Biochemist: The target is ribosome maturation factor RimP from Pyrodictiaceae, and the binder is a nanobody.

Target sequence: MMGCKSRLKELIGEELSEEDICKIAVFAVKALKPVLDRVRLPLRGLDYFEIDPEGPRVIVKLVKPVDLVAEAYIDMSPDGVELSLELALEPGLNKSRVETMLANRIEESGEFMGVREYDLSYDPQRGTLTMLFESNLVTELPSVNVIKEIVTDVVSQLQGRG

Starting nanobody: QVQLVESGGGLVQPGGSLRLSCAASGITGRIRRMGWYRQAPGKQRELVARSYRRQPDEYADSVKGRFTISRDNDKSTVYLQMNSLKPEDTAVYYCNIRTFNPGRLRTTDSWGQGTQVTVSS

The predicted pose of the binder on its target:
């Protein structure tokens, strides 16, 4: 079997101790697989990882846009996980209405029961929606497919009411 | 740049109380969570308490029922009320604030310099 060091070095492009590489690789695979399976995105490798006072962090970035998902990050550490998304929407929607309708849908849905914190920011000039979800475990992060359904539905309601 | 200033530490007898404060300035973006950590000599930094918007506040088992986290959003300040203090609570206490800046699409942790709490008879 190929060792953790050679696979991680290939993805990151820098050398770490073999023990640290293996710990990071095991954590990343166990944490990433359920999320990647949900969103059906290929793993393009780790663009970057960061060590901070709370312990090692593994940050994985979406390599190519998929549907309306222009950018995505998964940030994993021993004390929690975060899913960040940038969605490409229509510009010119009402910022307050987009954010309020999305928040209402999130609060109504059981898909988000495991979310400890979230944030929404719609930029009407760019037509971009930024979303951040934080959970204790990767399996408690919301499905990106459900997120896309909710976002598409909200946008349709705002545009169809004309 | 976010700056965090802790205050309220000091020397106290077992069974005593202290209230720590952490004032944040220079915040760009939204505060996602606020928390207190501590580090005793020769030990790893550990979580003490964390305040969330959507979930109940989180506490280390060793401080449940004795410590209470709270915050004043108008002043961007987080507090830690510490009651029934024990010698094992002796540590440097650090404030942590996690912010989200939509332009970066990622969160950033900011840490204070720490305030010493010593519980000794």
């Amino acid at each position: 079997m190929m060792g953790c060091k050679s696979r991680l070095k290939e993805l990151i492009g820098e050398e770490l101790s073999e023990e640290d590489i293996c710990k990071i690789a095991v954590f990343a695979v166990k944490a990433l697989k359920p999320v990647l399976d949900r969103v059906r995105l290929p793993l393009r490798g780790l663009d970057y990882f960061e060590i901070d006072p709370e312990g090692p962090r593994v940050i994985v970035k979406l390599v190519k846009p998929v549907d309306l998902v222009a950018e995505a990050y998964i940030d994993m550490s021993p004390d929690g996980v975060e899913l960040s998304l940038e969605l490409a929407l229509e510009p010119g929607l009402n910022k307050s209405r987009v954010e309020t309708m999305l928040a209402n849908r999130i609060e109504e849905s059981g898909e988000f029961m495991g979310v400890r914190e979230y944030d929404l920011s719609y930029d009407p000039q760019r037509g971009t929606l930024t979303m951040l979800f934080e959970s204790n475990l990767v399996t408690e992060l919301p499905s990106v497919n459900v997120i896309k359904e909710i976002v598409t539905d909200v946008v349709s309601q705002l545009q169809g009411r004309g | 740049q976010v700056q965090l200033v802790e205050s309220g530490g000091g020397l106290v007898q077992p069974g005593g109380s202290l209230r720590l404060s952490c004032a944040a300035s220079g915040i760009t973006g939204r505060i996602r969570r606020m928390g207190w950590y501590r580090q005793a000599p020769g030990k790893q930094r550990e979580l003490v308490a964390r305040s969330y918007r959507r979930q109940p506040d989180e506490y280390a088992d060793s401080v449940k029922g004795r410590f209470t986290i709270s915050r004043d959003n108008d002043k961007s300040t987080v507090y830690l009320q510490m009651n029934s203090l024990k010698p094992e609570d002796t540590a440097v206490y650090y404030c942590n604030i996690r912010t989200f800046n939509p332009g970066r699409l990622r969160t950033t942790d900011s840490w204070g310099q720490g305030t010493q709490v010593t519980v000794s008879s």

Where is the site?

Structural biologist: Mostly on the target's strands, where many acidic side chains lie among aromatic and aliphatic ones. Numbering is sequential along each chain, with no antibody scheme. Every structure and outcome here is computed rather than measured. Each step is compared with the reference, the best design so far.

Biochemist: Is Arg32→Ser/Arg50→Trp/Tyr52→Leu/Phe100→Asn neutral as far as binding goes?

Structural biologist: No, it's predicted to be detrimental. In the reference, Arg32 in CDR1 and Arg50 in CDR2 form salt bridges with target Glu134 and Asp79. Tyr52 lies against target Arg116, and Phe100 in CDR3 covers target Leu132. The variant has no reliable placement, so its contacts are unknown.

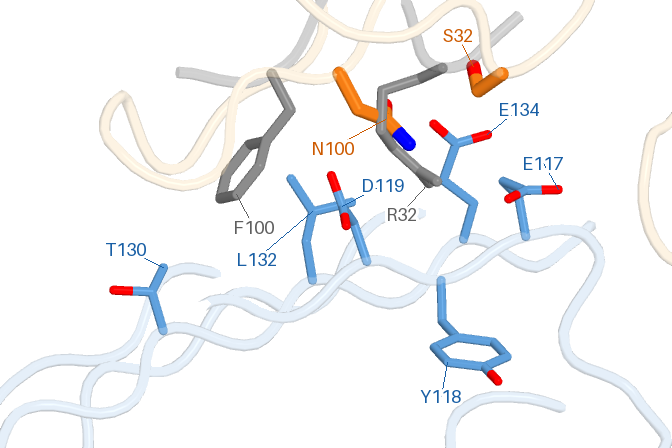
Arg32→Ser/Phe100→Asn near target Asp119, Leu132 and Glu134, with old side chains gray, new ones orange and target residues blue. The close-ups each come from a single predicted structure, whose polar contacts are dashed; some don't hold up in repeat predictions, and the text doesn't count them.

Biochemist: What happens when the binder carries Leu105→Ile/Thr107→Asn?

Structural biologist: Predicted binding stays about level, and the reference stands. In CDR3, Ile105 still touches target Tyr73 and hydrogen-bonds through its backbone to target Ser84, while Asn107 keeps the bond to target Glu82. Similar chemistry seems to do similar work.

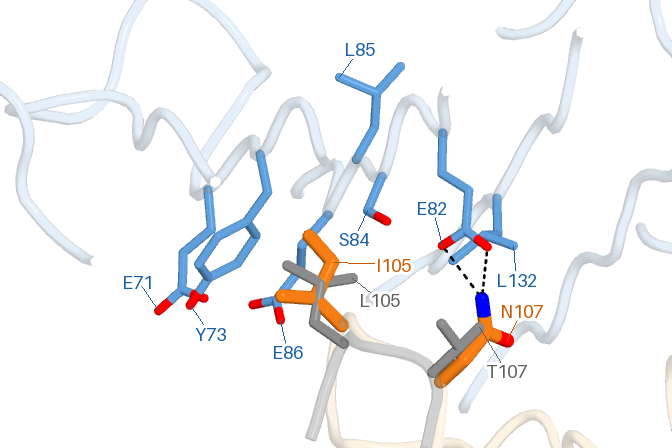
Leu105→Ile/Thr107→Asn near target Tyr73, Glu82 and Ser84.

Biochemist: Would Arg53→Tyr/Arg54→Lys leave binding unaffected?

Structural biologist: Yes, essentially, in the prediction, so neither is kept. Tyr53 loses a salt bridge to target Glu117, but both CDR2 positions retain backbone bonds to that residue. Lys54, still positive, pairs with target Glu107.

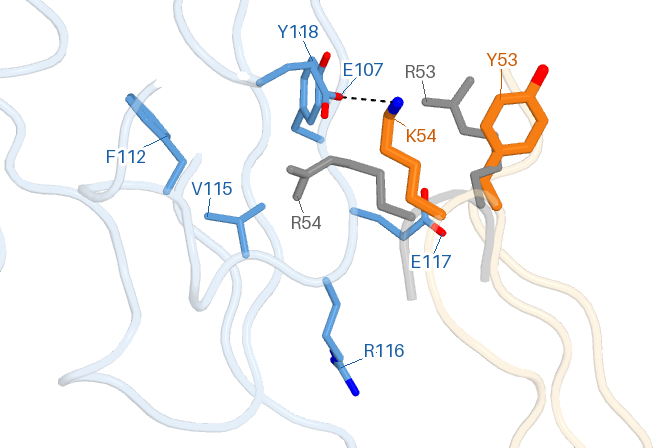
Arg53→Tyr/Arg54→Lys near target Glu107, Glu117 and Tyr118.

Biochemist: Is Arg50→Lys/Tyr52→Ile/Arg98→Tyr/Arg106→Ile a neutral change?

Structural biologist: No, it's computed to be harmful, with no dependable pose. Besides altering CDR2, it removes the CDR3 arginines that pair with target Glu82 and Glu50. Losing positive charge may matter on this acidic surface.

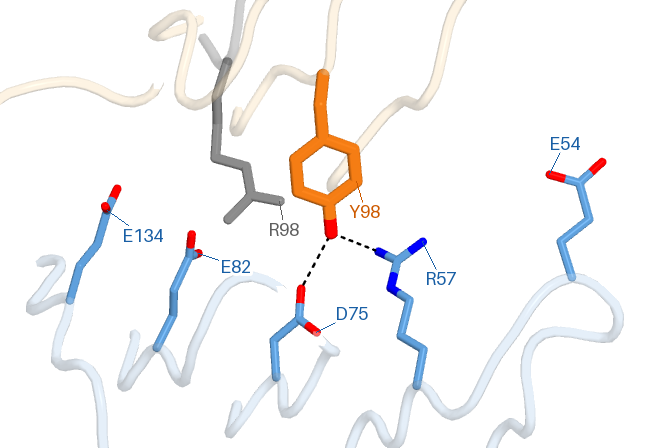
Arg98→Tyr near target Asp75, Glu82 and Glu134.

Biochemist: What happens to binding with Arg33→Tyr/Arg98→His?

Structural biologist: It's predicted to deteriorate. Arg33 in CDR1 bridges target Asp79 and Glu134, and Arg98 pairs with target Glu82. Tyrosine and a mostly uncharged histidine presumably cannot replace those attractions, though the variant's placement is uncertain.

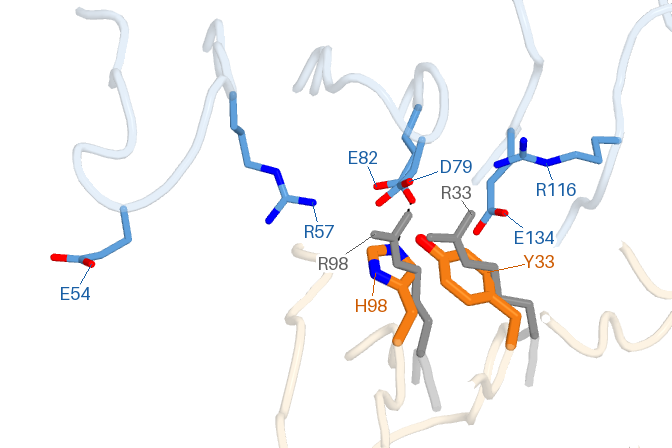
Arg33→Tyr/Arg98→His near target Asp79, Glu82 and Glu134.

Biochemist: Is it true that Arg54→Gly/Arg106→His would leave binding unaffected?

Structural biologist: No, modelled binding drops, and no clear pose emerges. These arginines pair with target Glu107 and Glu50 and rest against target Tyr118 and Tyr73. Glycine has no side chain for either job, and histidine offers less reach and charge.

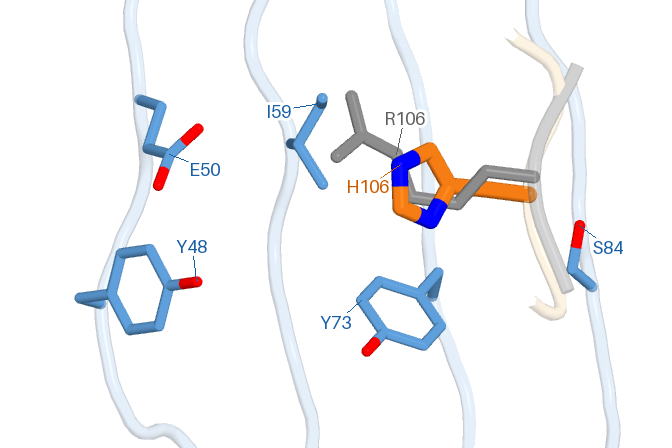
Arg106→His near target Glu50, Ile59 and Tyr73.

Biochemist: Is Arg98→Val/Pro102→Leu/Leu105→Phe/Arg106→Lys neutral?

Structural biologist: No, it's expected to be detrimental. Valine cannot keep the salt bridge to target Glu82, and larger side chains replace Pro102 and Leu105, both beside target Thr130. Without a trustworthy pose, the cause within CDR3 stays open.

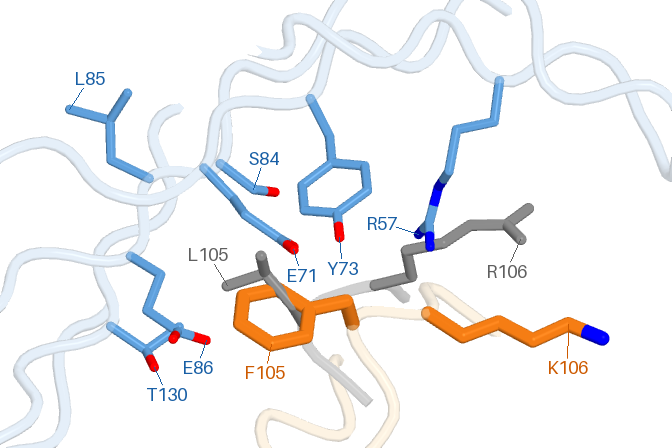
Leu105→Phe/Arg106→Lys near target Tyr73, Ser84 and Thr130.

Biochemist: What happens when the binder carries Arg33→Ser/Leu105→Pro?

Structural biologist: Predicted binding improves, and this becomes the reference. Ser33 gives up the salt bridges and only grazes target Glu117, while Pro105 has no consistent contact, so their own contacts don't explain the gain. It may come from the shifted pose, in which binder Arg32 reaches target Glu82, and Arg54 meets target Val115 and the backbone of target Phe112.

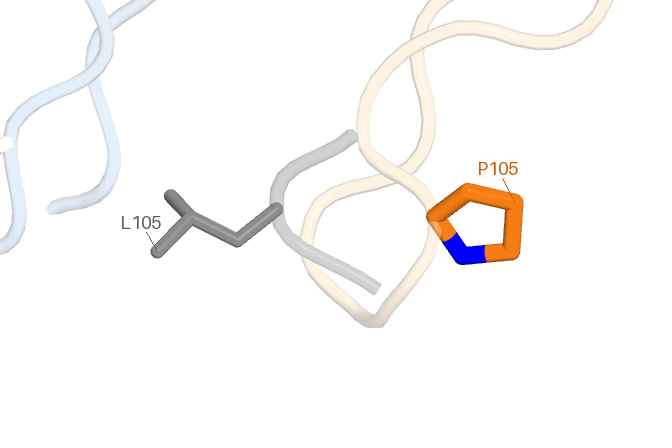
Leu105→Pro, with the old binder laid onto the new pose and no target residue close enough to draw.

Biochemist: Would Tyr52→Lys/Arg98→Asn/Pro102→Ser leave binding unchanged?

Structural biologist: No, computed binding falls sharply, leaving no credible pose. Lysine could be repelled by target Arg116, which Tyr52 hydrogen-bonds to. The mutations also remove Arg98, now paired with target Glu134, and the proline ring against target Ser121.

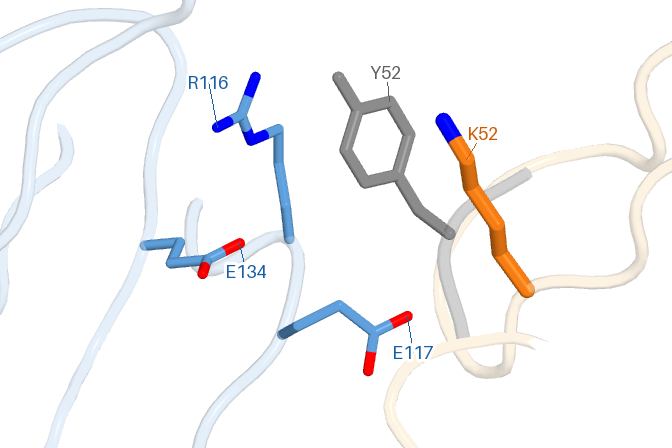
Tyr52→Lys near target Arg116, Glu117 and Glu134.

Biochemist: Is Arg53→Asn/Arg106→Lys neutral for binding?

Structural biologist: No, it's predicted to be very detrimental. Arg53 pairs with target Glu117, and Arg106 now with target Glu71 and Glu86. Asparagine lacks the charge and lysine lacks arginine's broad hydrogen-bonding tip. Either could matter, as the variant cannot be placed reliably.

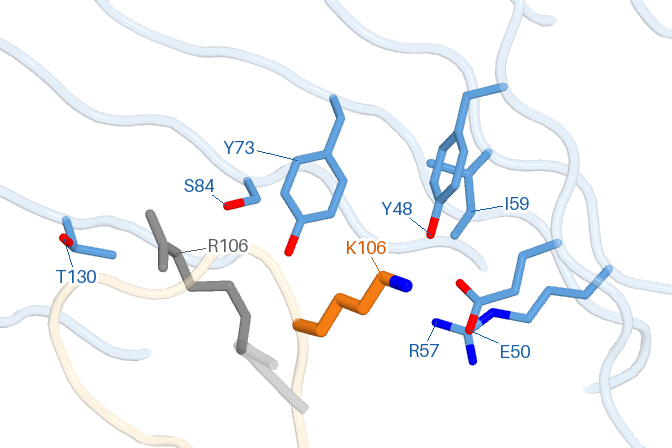
Arg106→Lys near target Glu50, Tyr73 and Thr130, with the variant laid onto the reference pose.

Biochemist: What does Arg53→Lys/Gln55→Asn/Thr107→Ser do to binding?

Structural biologist: It deteriorates greatly in the prediction, and the pose is unresolved. The original residues contact target Glu117, Arg116 and Glu82, respectively. Those contacts don't explain so large a loss from conservative mutations.

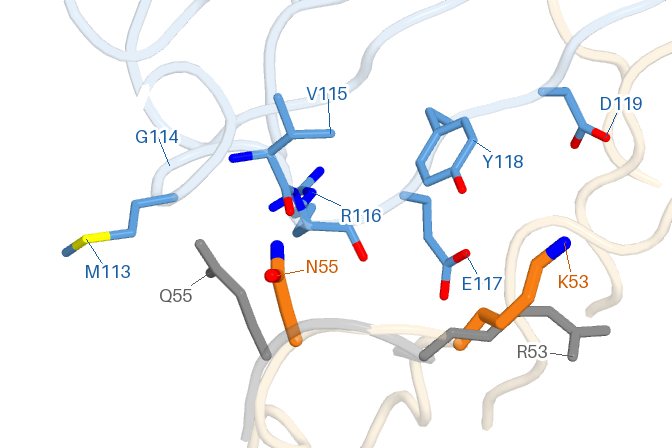
Arg53→Lys/Gln55→Asn near target Arg116 and Glu117, with the variant laid onto the reference pose.

Biochemist: Would Ser33→Arg/Phe100→Trp/Gly103→Pro/Thr107→Ser leave binding unaffected?

Structural biologist: No, predicted binding rises greatly, making this the reference. The pose shifts, and the restored Arg33 pairs with target Glu134. Trp100 lays a larger ring on the patch phenylalanine covers, target Asp119 to Ser121, Thr130 and Leu132. Ser107 adds a backbone bond to target Glu82. Pro103 only brushes target Thr130 but may stiffen CDR3. No single mutation can take the credit.

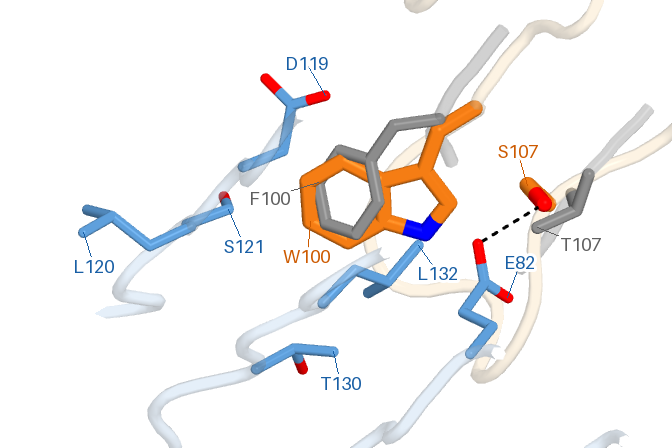
Phe100→Trp/Thr107→Ser near target Glu82, Asp119, Thr130 and Leu132.

Biochemist: Is Arg54→Trp/Glu58→Arg/Arg106→Met/Ser107→Met a neutral change?

Structural biologist: No, it's modelled as strongly detrimental. In a shifted pose, Trp54 lies against target Tyr118 and Leu120, and Met106 against target Ile59. But position 54 loses salt bridges to target Glu107 and Glu117, while positions 58 and 107 lose hydrogen bonds to target Asn136 and Glu82. The new packing apparently cannot compensate.

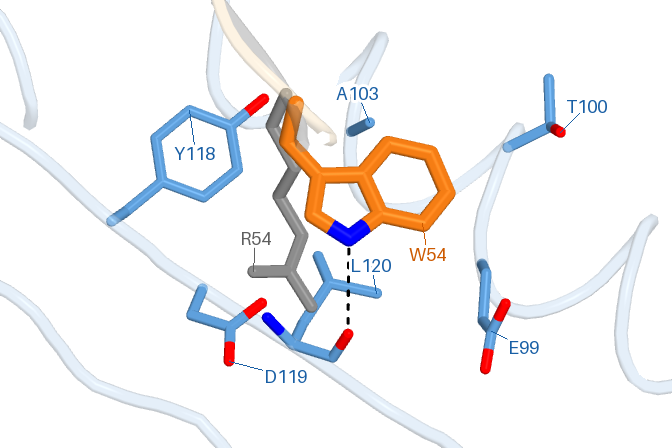
Arg54→Trp near target Ala103, Tyr118 and Leu120, with the old binder laid onto the new pose.

Biochemist: What happens with Tyr52→Ser/Arg98→Trp/Pro105→Lys/Arg106→Ile?

Structural biologist: Binding is expected to deteriorate severely, and no pose is convincing. The mutations remove the ring against target Arg116 and the charge facing target Glu134. They also replace Pro105 and Arg106, which now both rest on target Tyr73.

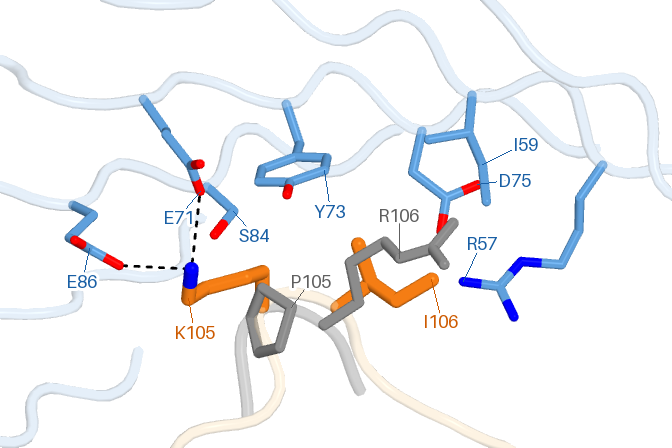
Pro105→Lys/Arg106→Ile near target Arg57, Tyr73 and Ser84.

Biochemist: Is it true that Arg30→Ile/Arg53→Lys/Gln55→Ser would leave binding unaffected?

Structural biologist: No, computed binding rises, and this becomes the reference. Ile30 in CDR1 surrenders a salt bridge to target Asp119, but Lys53 preserves its position's bridge to that residue. Ser55 gains a hydrogen bond to the backbone of target Arg116, and neighbouring Arg54 gains bonds to target Val115 and Glu117. A closer CDR2 fit may explain the improvement.

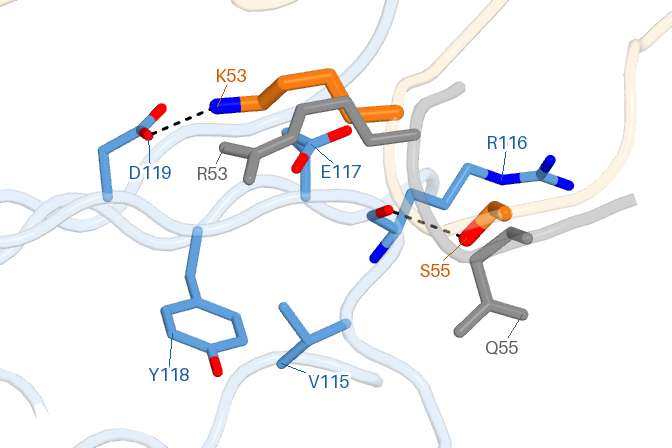
Arg53→Lys/Gln55→Ser near target Arg116, Glu117 and Asp119.

Biochemist: Is Arg54→Asp/Ser55→Asn/Arg106→Asp neutral?

Structural biologist: No, it's predicted to be highly detrimental. The charge reversals remove salt bridges to target Glu107 and Asp75, and put Asp54 beside the negative target Glu117. That mismatch probably outweighs the hydrogen bonds Asn55 adds to the same glutamate.

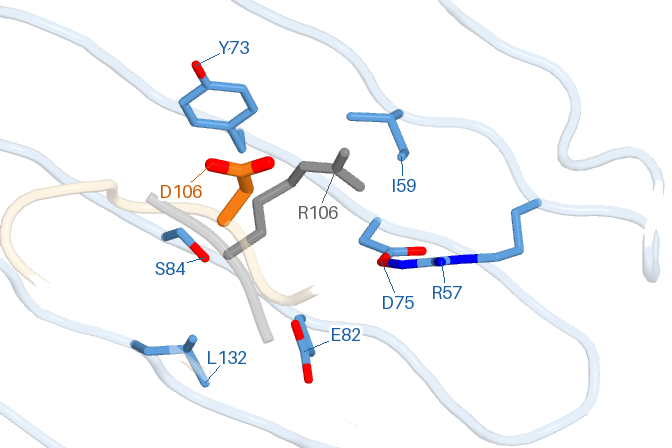
Arg106→Asp near target Arg57, Tyr73 and Asp75.

Biochemist: What happens when the binder carries Arg32→His/Arg54→Ile/Trp100→Arg/Arg106→Ser?

Structural biologist: Modelled binding deteriorates sharply, without a settled pose. Arg32 bridges target Glu82, Asp119 and Glu134, which histidine is unlikely to manage. The charges at 54 and 106 also go, as does the ring over target Leu132.

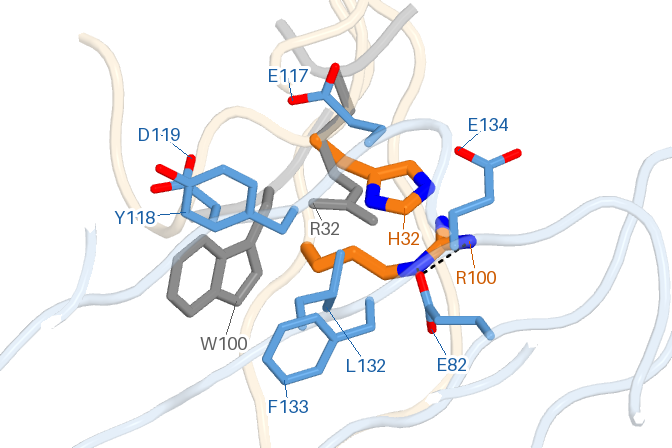
Arg32→His/Trp100→Arg near target Glu82, Asp119, Leu132 and Glu134.

Biochemist: Would Ile30→Trp/Glu58→Val/Pro103→Val/Pro105→Arg leave binding unchanged?

Structural biologist: No, predicted binding drops steeply. The pose shifts, with Trp30 against target Leu132 and Arg105 pairing with target Glu71 and Glu86. However, position 58 loses its salt bridge to target Arg116, and binder Arg32 and Arg98 lose theirs to target Glu134. Removing the prolines may also loosen CDR3.

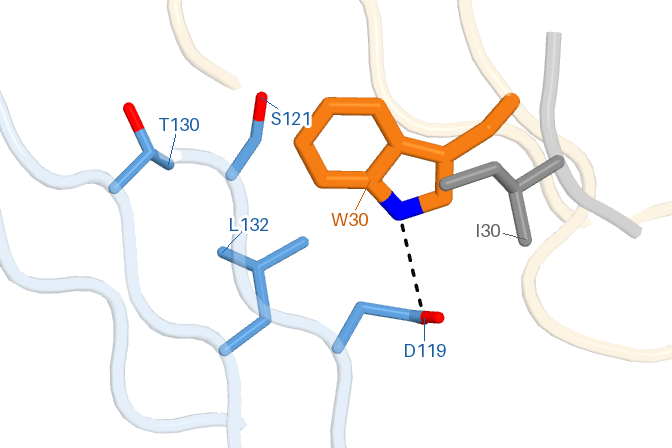
Ile30→Trp near target Asp119, Ser121, Thr130 and Leu132.

Biochemist: Which design comes out best overall?

Structural biologist: The one carrying Arg30→Ile/Arg53→Lys/Gln55→Ser/Phe100→Trp/Gly103→Pro/Leu105→Pro/Thr107→Ser. It is predicted to bind far better than the start, with a confidently modelled interface.

Final sequence: QVQLVESGGGLVQPGGSLRLSCAASGITGIIRRMGWYRQAPGKQRELVARSYKRSPDEYADSVKGRFTISRDNDKSTVYLQMNSLKPEDTAVYYCNIRTWNPPRPRSTDSWGQGTQVTVSS

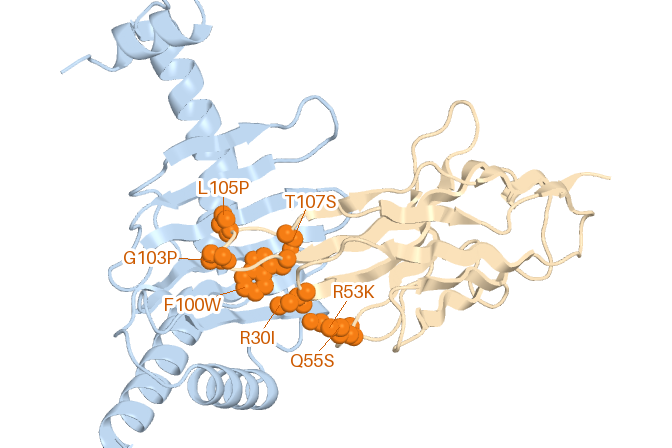
The whole final complex, with the target pale blue, the binder pale orange and side chains that differ from the start as orange spheres.

Biochemist: What does this target want from a binder?

Structural biologist: The predictions favor positive side chains facing its acids. Binder Arg32 sits among target Glu82, Asp119 and Glu134, and binder Arg33 and Arg98 share that last glutamate. Lys53, Arg54 and Arg106 pair with target Asp119, Glu107 and Asp75, respectively. Target Arg116 takes different partners, binder Tyr52 and the acidic Glu58.

They also favor a large aromatic at binder position 100 over target Thr130 and Leu132, small hydrogen-bonding residues at 55 and 107, and a proline-rich CDR3 with Pro105 against target Tyr73.

They disfavor stripping or reversing several positive charges, and adding bulk at the expense of salt bridges. Because the mutations come in groups, these preferences are inferences that depend on context: Lys53 and Ser107 appear both in a variant predicted to be far worse and in the best design.